Researcher: The target is a TIGR00725 family protein, possibly a single domain of it.

Target sequence: MQVGVIGSGSCYDDVCEFAFRLGQLLAERGCVVINGGLGGVMEAVSRGVSSRGGVAIGIVPGKDRRDANPYCKYVIATNMGHARNMIIVHSSDVLVAVGGGYGTVSEMAIALKEGKRVVAYKPAVKLEGLIVVKTPEEAVSKALEGLE

Starting antibody Fv: VH: QVQLQQSDAELVKPGASVKISCKASGYTSTNYILHWVKQKPEQGLEWIGYIVQSHDRLKYNEKFKGKATLTADKSSSTAYMQLNSLTSEDSAVYFCKMEPLQYWGQGTTLTVSS VL: DIVMTQSQKFMSTSLGNRVSVTCKASQNVFDALAWFQQKPGQSPKTLIYSATKRQSGVPDRFTGSGSGTDFTLTINNVQSEDLAEYFCQQYFSIRLTFGGGTKLEIK

Predicted structure:
């Protein structure tokens, strides 16, 4: 199961804590976590995955794998800038959005248009079809429901 | 079984440089974080920095910037720490430590003696 | 930096007793905490990771508890080979930090 985790390149307080715990839980379920490989939510979820010996794949927008946070087990350098977000969506069986701004909203919208399940914590906008959750445990339960 | 094998103890003069090695074996993943840690007798442990084995991303504790240089040889699964401009304050046991697995190297004793 | 505090520098006990070593973090580290043992002249050996999980090959008399900022290593049925120094270590931040250690003496 490949789970895409999307969110801002910066995060604070409850958003960071959510991302970290989400990463731990996904790793415990044997999921591979796909993310953008940079800071903020991407780093927090990757740290959570790594703390459990799991696999986080960072798909970075630049040409240098060294741009990735240190917790990504594998790094794909794309040199595609924002276009790399489509790789995250298409490489994921399900997505979990953690806070975020316009970039996260665009990824959620693309994923929903592609017919993929999107679970969201504190989404910036309410899109029809989102599964909004309040805890990382609920996020994993909803993300994996019927897909294991 | 995962093992981190470090190079032998070193006895060096002040002002010299030394390069300590740490070779990983028994671990099939090519991506791991390798930390370096300093311990003086009867004192605590002090983090020096890390290097990601597969792609050389690294960061130093500010105290060791300029003192330590971390490198990795991907083909041999070996990481290196070079310590420069040695003084008696650099005499310690130096450990490598793997993450996400929590294995320690056996340590390399460095003695800087005039 | 995340400061890890072990307020007990020395502890003394008898064979078969139960002892607890405590560790406080200066901020929430969730369960990203390890306990390791170091015997005189030897390298560290990880006992507990993720605050509560035993590393492979570690006897079940070693248990970890706690989360967030307060953590405890409990040694049940203390054996003579448990003479060592015990450290906590957080790995929530990539900048690893360590407790000052607790030396266990067995009478």
């Amino acid at each position: 199961m490949q789970v895409g985790v999307i969110g801002s390149g910066s995060c604070y307080d409850d958003v960071c804590e959510f991302a970290f715990r989400l990463g731990q839980l996904l790793a415990e379920r044997g999921c591979v976590v796909i993310n953008g490989g940079l800071g903020g939510v991407m780093e927090a979820v990757s740290r959570g995955v790594s703390s459990r010996g799991g696999v986080a794949i960072g798909i970075v927008p630049g040409k240098d794998r060294r741009d990735a946070n240190p917790y990504c087990k594998y790094v794909i350098a794309t040199n595609m800038g924002h276009a790399r977000n489509m790789i995250i969506v298409h490489s994921s069986d399900v997505l979990v959005a953690v806070g975020g701004g316009y970039g996260t909203v665009s990824e959620m919208a693309i994923a929903l248009k592609e017919g993929k399940r999107v679970v969201a914590y504190k989404p910036a906008v309410k899109l029809e079809g989102l599964i909004v959750v309040k805890t990382p445990e609920e996020a994993v339960s909803k993300a994996l429901e019927g897909l294991e | 079984q995962v093992q981190l094998q470090q190079s032998d103890a070193e006895l060096v003069k002040p002002g010299a440089s030394v390069k300590i090695s740490c070779k990983a074996s028994g671990y099939t993943s090519t991506n791991y974080i390798l930390h370096w840690v300093k311990q003086k007798p009867e004192q605590g442990l002090e983090w020096i920095g890390y290097i990601v084995q597969s792609h050389d991303r690294l960061k130093y504790n500010e105290k060791f910037k300029g003192k330590a240089t971390l490198t990795a040889d991907k083909s041999s699964s070996t990481a290196y720490m070079q310590l420069n401009s040695l003084t008696s304050e650099d005499s310690a046991v130096y450990f490598c430590k793997m993450e996400p697995l929590q294995y320690w190297g056996q340590g390399t004793t460095l003695t800087v003696s005039s | 930096d995340i400061v890890m505090t072990q307020s007990q520098k020395f502890m003394s006990t008898s064979l078969g007793n139960r002892v607890s070593v405590t560790c406080k973090a200066s901020q929430n580290v969730f369960d990203a905490l390890a306990w390791f043992q170091q015997k005189p002249g030897q390298s560290p050996k990880t006992l507990i990771y993720s605050a509560t999980k035993r590393q492979s090959g570690v006897p079940d008399r070693f248990t970890g508890s706690g989360s967030g900022t307060d953590f405890t290593l409990t040694i049940n049925n203390v054996q003579s080979e448990d003479l060592a120094e015990y450290f906590c270590q957080q790995y929530f931040s990539i900048r690893l930090t360590f407790g000052g250690g607790t030396k266990l003496e067995i009478k």

Modeller: Every structure and outcome here comes from computational prediction, with no assay behind it.

Researcher: Numbering sequentially along each chain, the first round changes light-chain aspartate 31 to threonine, in CDR-L1. The aspartate hydrogen-bonds to the target's Gln24 and forms a salt bridge with its Arg52. What happens?

Modeller: This is expected to hurt badly. The antibody has no reliable predicted placement, so its new contacts are unknown. Threonine is uncharged and cannot form the salt bridge, which probably contributes. Asp31 stays.

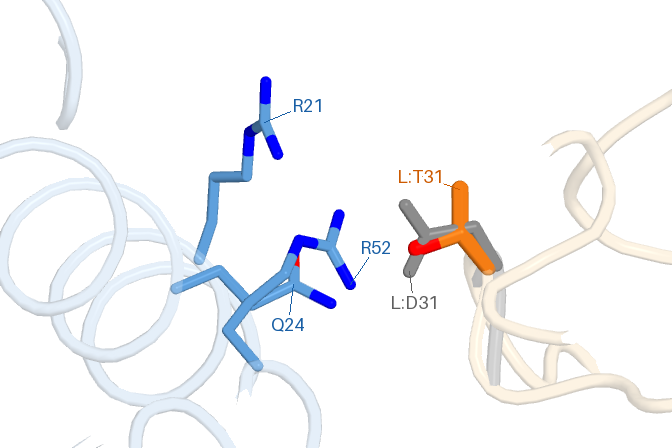
Light-chain aspartate 31 to threonine, overlaid on the parent's pose near target Arg21, Gln24 and Arg52, with the old side chain gray, the new one orange and target residues blue. Throughout, dashed lines are the polar contacts of just the one model drawn; the description keeps to bonds found in a majority of the models.

Researcher: What about heavy-chain serine 29 to histidine, in CDR-H1? The serine only grazes the target's Lys73.

Modeller: It comes out behind in the prediction, again with an uncertain binding position. A bulkier ring may fit poorly beside the lysine, though no contacts are available to confirm that. We keep the serine.

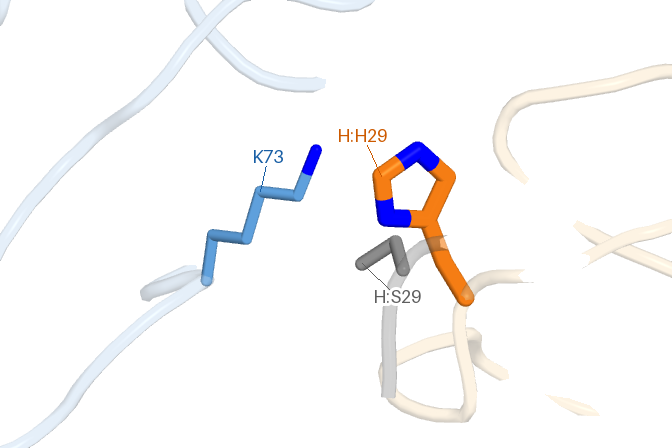
Heavy-chain serine 29 to histidine, beside target Lys73.

Researcher: In CDR-H2, heavy-chain Arg57 lies against target Ala68, Asn69 and Pro70 and hydrogen-bonds to the Ala68 backbone. How does arginine 57 to tyrosine fare?

Modeller: It falls far behind, and the prediction settles on no trustworthy arrangement. Arginine is flexible and offers several hydrogen-bond donors to backbone carbonyls, something a rigid ring probably cannot reproduce along this loop. The parent sequence stands.

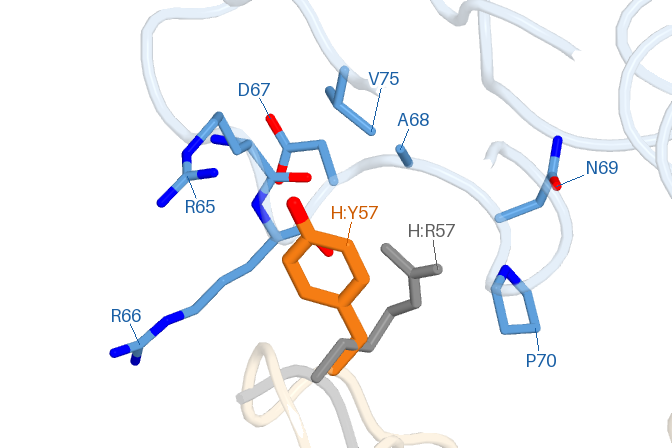
Heavy-chain arginine 57 to tyrosine, with target Arg65 through Pro70 and Val75.

Researcher: Heavy-chain Asn31, in CDR-H1, rests on target Lys73 and hydrogen-bonds to its backbone. Suppose we change asparagine 31 to histidine.

Modeller: That is expected to help. The histidine hydrogen-bonds to the backbone of target Pro70 and Cys72 and sits against Cys72 and Lys73. Its ring can both donate and accept hydrogen bonds while offering a flat face, which seems to suit this loop. His31 joins the parent sequence.

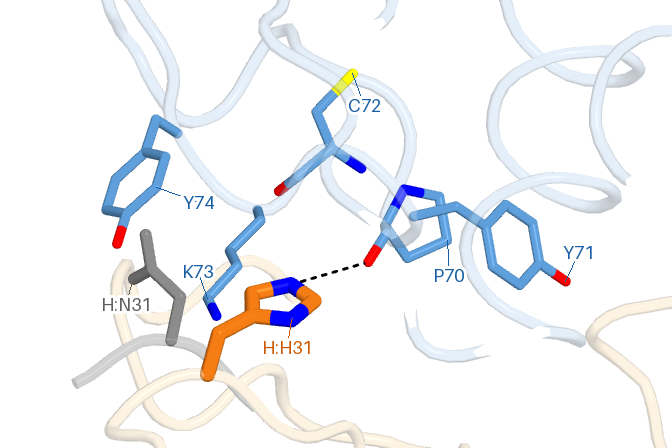
Heavy-chain asparagine 31 to histidine, with target Pro70 through Tyr74.

Researcher: This round pairs heavy-chain serine 29 to aspartate with light-chain phenylalanine 92 to tyrosine, in CDR-L3. The serine skims target Lys73, while the phenylalanine contacts target Phe20 and hydrogen-bonds to Arg47 through its own backbone. What is the result?

Modeller: The pair comes out ahead in the prediction, and both carry forward. Asp29 forms a salt bridge with Lys73, supplying a negative charge that histidine could not. Tyr92 keeps the phenylalanine's contacts and also leans on Arg47. Elsewhere, heavy-chain His55 comes to rest on target Arg65. Either mutation could be responsible, since neither appears alone.

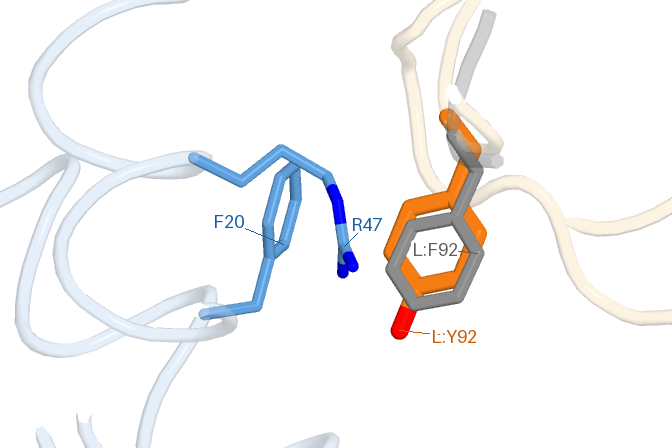
Light-chain phenylalanine 92 to tyrosine, with target Phe20 and Arg47.

Researcher: Back to light-chain Asp31, with its bonds to target Gln24 and Arg52. What does aspartate 31 to glutamate do?

Modeller: The prediction puts it far behind. Glutamate retains the salt bridge with Arg52 but loses the hydrogen bond to Gln24. Together with the threonine result, this suggests that the site needs both charge and the right length to reach both partners. The aspartate remains.

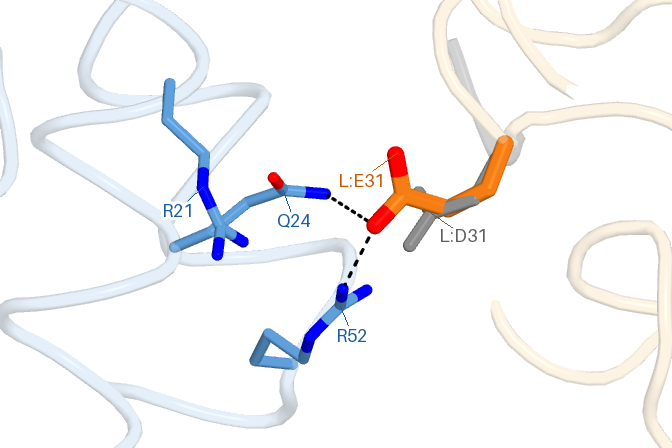
Light-chain aspartate 31 to glutamate, with target Arg21, Gln24 and Arg52.

Researcher: And heavy-chain proline 100 to valine, in CDR-H3, where the proline just brushes target Ser50?

Modeller: It is expected to hurt, so the proline stays. Valine makes the same faint contact, leaving the loss unexplained by the interface. Proline restricts the backbone and may hold this short loop in shape.

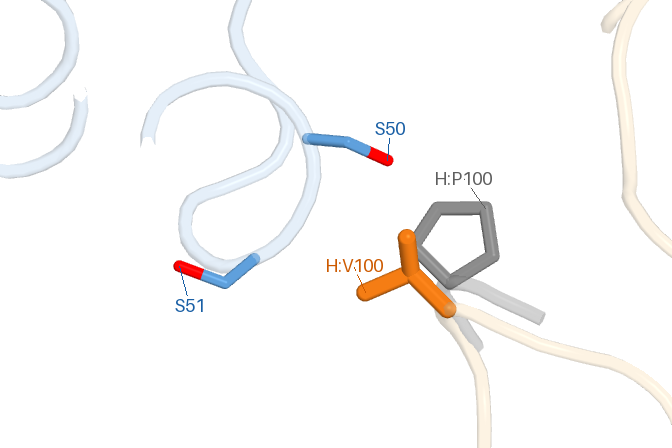
Heavy-chain proline 100 to valine, near target Ser50 and Ser51.

Researcher: Heavy-chain Asp56, in CDR-H2, is marginally in contact with target Arg66. How about aspartate 56 to tyrosine?

Modeller: The prediction is essentially unchanged. The ring lies against Arg66, but that contact may only offset removing a negative charge near an arginine. The parent sequence keeps Asp56.

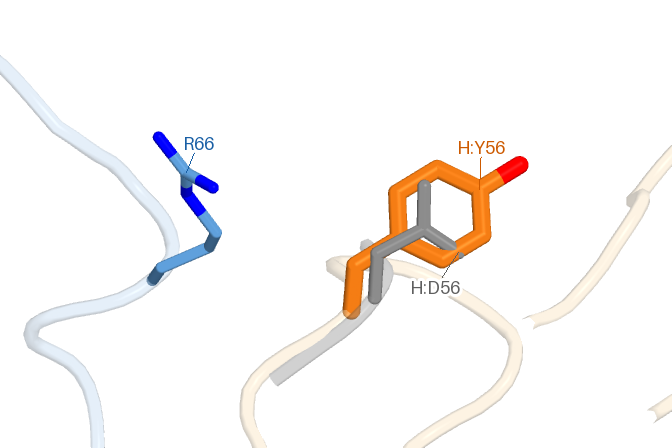
Heavy-chain aspartate 56 to tyrosine, beside target Arg66.

Researcher: Light-chain Tyr92 sits against target Phe20 and Arg47, with its backbone hydrogen-bonded to Arg47. What follows from tyrosine 92 to arginine?

Modeller: It comes out behind. The backbone bond survives, but the packing against both residues goes. The heavy-chain contacts shift too: Asp29 loses target Lys73, His55 leaves Arg65, and Arg57 trades its bond to the Arg66 backbone for bonds to Asn69 and Cys72, while resting on Arg66. An aromatic ring likely suits Phe20 better, and a positive charge may be unwelcome beside Arg47. Tyr92 is retained.

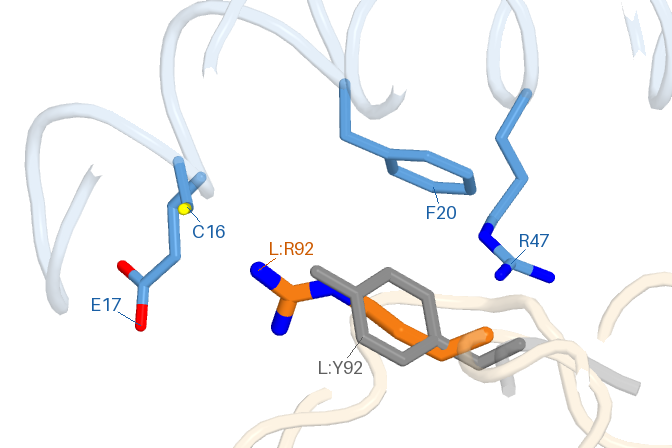
Light-chain tyrosine 92 to arginine, with target Cys16, Glu17, Phe20 and Arg47.

Researcher: Heavy-chain Ile33, in CDR-H1, nestles against target Pro70 and Tyr71. What if we change isoleucine 33 to tyrosine?

Modeller: That is expected to hurt severely, and no dependable complex emerges. Heavy-chain Tyr50 and Val52 and light-chain Ile94 also surround Pro70, so there may be no room for a larger ring. We stay with isoleucine.

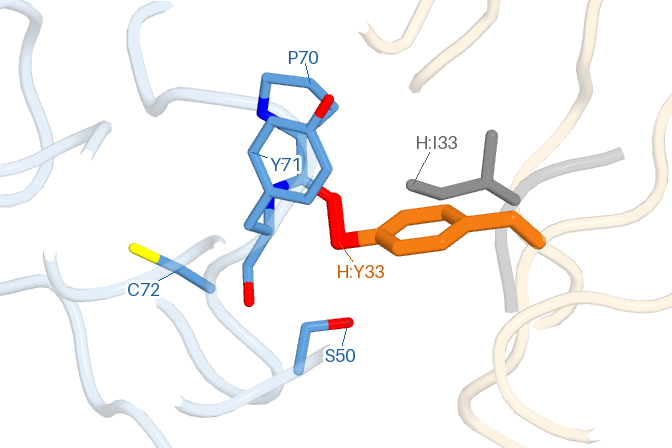
Heavy-chain isoleucine 33 to tyrosine, with target Ser50, Pro70, Tyr71 and Cys72.

Researcher: Next is heavy-chain histidine 55 to tyrosine, in CDR-H2. The histidine contacts target Arg65 and Val75. How does it do?

Modeller: It comes out ahead in the prediction. Tyrosine keeps both contacts and adds hydrogen bonds to the backbone of target Asn69 and Cys72, while heavy-chain Arg57 gains one to the Asp67 backbone. The longer side chain probably brings its hydroxyl within reach of the loop. Tyr55 enters the parent sequence.

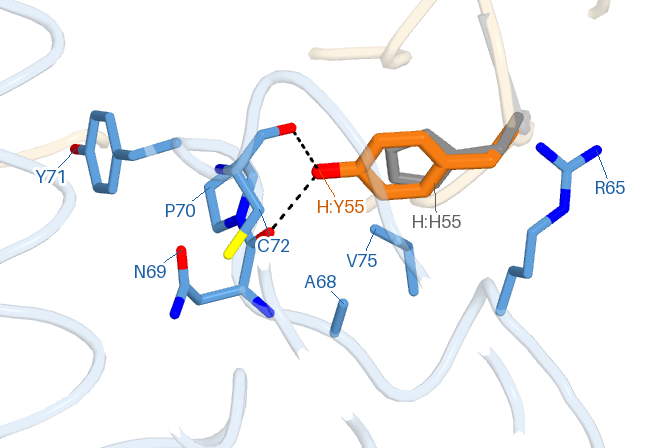
Heavy-chain histidine 55 to tyrosine, with target Arg65, Ala68 through Cys72, and Val75.

Researcher: Now take heavy-chain serine 54 to alanine, in CDR-H2, together with light-chain phenylalanine 30 to isoleucine, in CDR-L1. The serine hardly reaches target Arg65, and the phenylalanine covers target Glu17 and Phe20. What changes?

Modeller: The pair comes out level, and neither is adopted. Both new residues make the same contacts as the old ones. Light-chain Asn28 gains a hydrogen bond to Glu17, while heavy-chain Arg57 loses its bond to the Asp67 backbone. Both positions may tolerate similar side chains, although opposing effects could be cancelling.

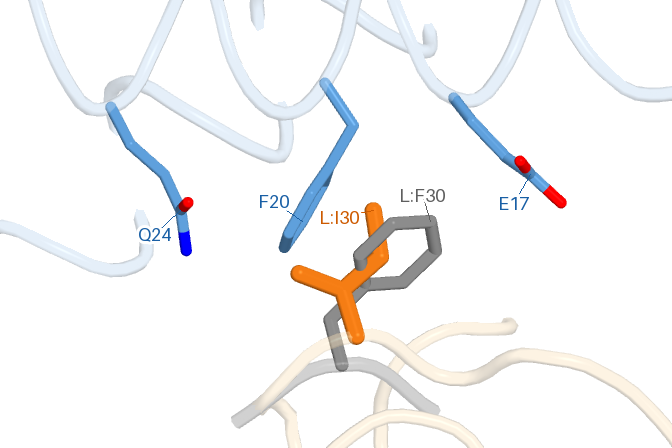
Light-chain phenylalanine 30 to isoleucine, with target Glu17, Phe20 and Gln24.

Researcher: Heavy-chain Tyr55 lies on target Arg65 and Val75 and bonds to the Asn69 and Cys72 backbone. What about tyrosine 55 to glutamine?

Modeller: It is expected to hurt a great deal. Glutamine holds no consistent contact with the target. Heavy-chain Arg57 takes over the bonds to Asn69 and Cys72 but gives up those to Arg66 and Asp67. Polarity alone seems insufficient here, since both histidine and tyrosine provide a ring for packing. Tyr55 stays.

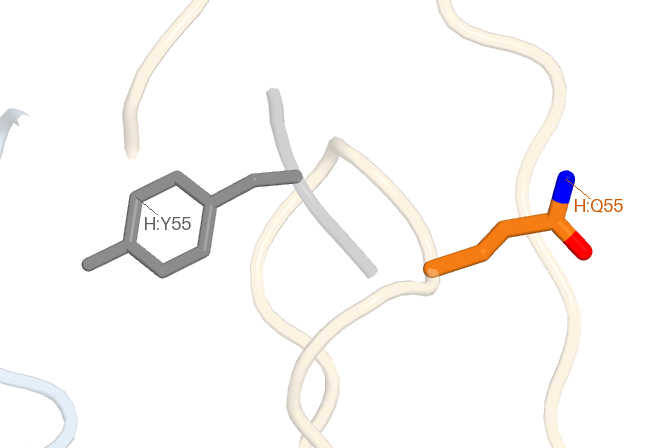
Heavy-chain tyrosine 55 to glutamine, with the parent antibody overlaid on the variant's pose.

Researcher: In CDR-L2, light-chain Ser50 lightly touches target Ser51 and Arg52. Does serine 50 to threonine matter?

Modeller: It makes no real difference to the prediction. Threonine grazes only Arg52, and light-chain Lys53 no longer sits close to that like charge. The position seems too peripheral for an extra methyl group to count, and the serine is kept.

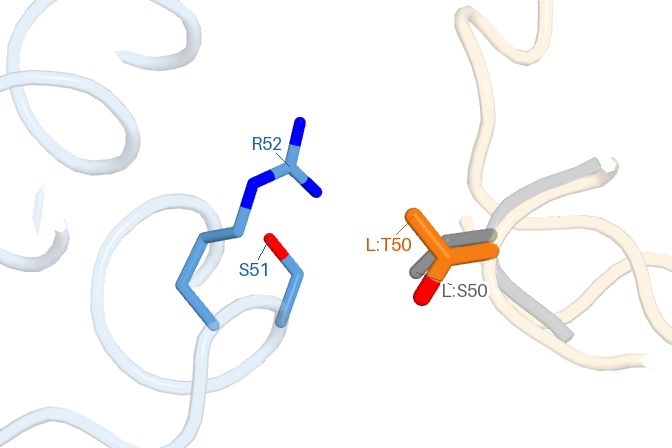
Light-chain serine 50 to threonine, near target Ser51 and Arg52.

Researcher: Consider heavy-chain tyrosine 55 to phenylalanine with heavy-chain arginine 57 to phenylalanine. Besides packing on target Arg65 and Val75, the tyrosine bonds to the backbone of Asn69 and Cys72, and the arginine to that of Arg66, Asp67 and Ala68. Where does this land?

Modeller: Far behind in the prediction, so both are dropped. Phe55 still rests on Arg65 and Val75, and Phe57 meets Arg66 and Pro70, but neither side chain can hydrogen-bond. Losing those bonds is the likely cause. The blame cannot be divided, though the earlier tyrosine at 57 suggests that replacing the arginine is costly by itself.

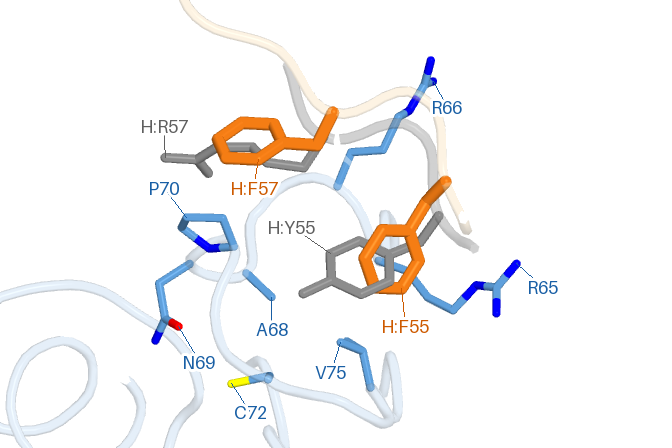
Heavy-chain tyrosine 55 to phenylalanine and arginine 57 to phenylalanine, with target Arg65, Arg66, Ala68, Asn69, Pro70, Cys72 and Val75.

Researcher: Which design is best overall?

Modeller: The one carrying heavy-chain Asp29, His31 and Tyr55 with light-chain Tyr92. It comes out far ahead of the start, with a confidently predicted interface.

Final sequence: VH: QVQLQQSDAELVKPGASVKISCKASGYTDTHYILHWVKQKPEQGLEWIGYIVQSYDRLKYNEKFKGKATLTADKSSSTAYMQLNSLTSEDSAVYFCKMEPLQYWGQGTTLTVSS VL: DIVMTQSQKFMSTSLGNRVSVTCKASQNVFDALAWFQQKPGQSPKTLIYSATKRQSGVPDRFTGSGSGTDFTLTINNVQSEDLAEYFCQQYYSIRLTFGGGTKLEIK

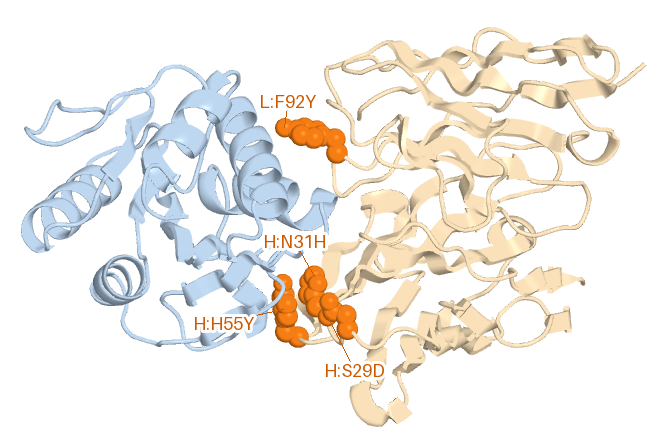
The whole final complex, with the target pale blue, the antibody pale orange and the side chains that differ from the start as orange spheres.

Researcher: So what does this target want from a binder?

Modeller: The predictions favor hydrogen bonds to the target's backbone between Arg66 and Cys72, supplied by heavy-chain His31, Tyr55 and Arg57. At 31 and 55, a ring that also hydrogen-bonds does best. Target Pro70 and Tyr71 suit compact hydrophobic partners, heavy-chain Ile33 and light-chain Ile94. An aspartate at heavy-chain 29 complements target Lys73, though its separate benefit is unproven.

On the target's helices, they favor light-chain Asp31 for reaching both Gln24 and Arg52, and an aromatic ring at light-chain 92 against Phe20 and Arg47. Heavy-chain 54 and 56 and light-chain 30 and 50 look more forgiving.

The predictions argue against replacing heavy-chain Arg57 with an aromatic residue, enlarging heavy-chain Ile33, putting histidine at heavy-chain 29 or swapping heavy-chain Pro100 for valine. They also disfavor removing the ring at heavy-chain 55 or light-chain 92, and either neutralizing or lengthening light-chain Asp31.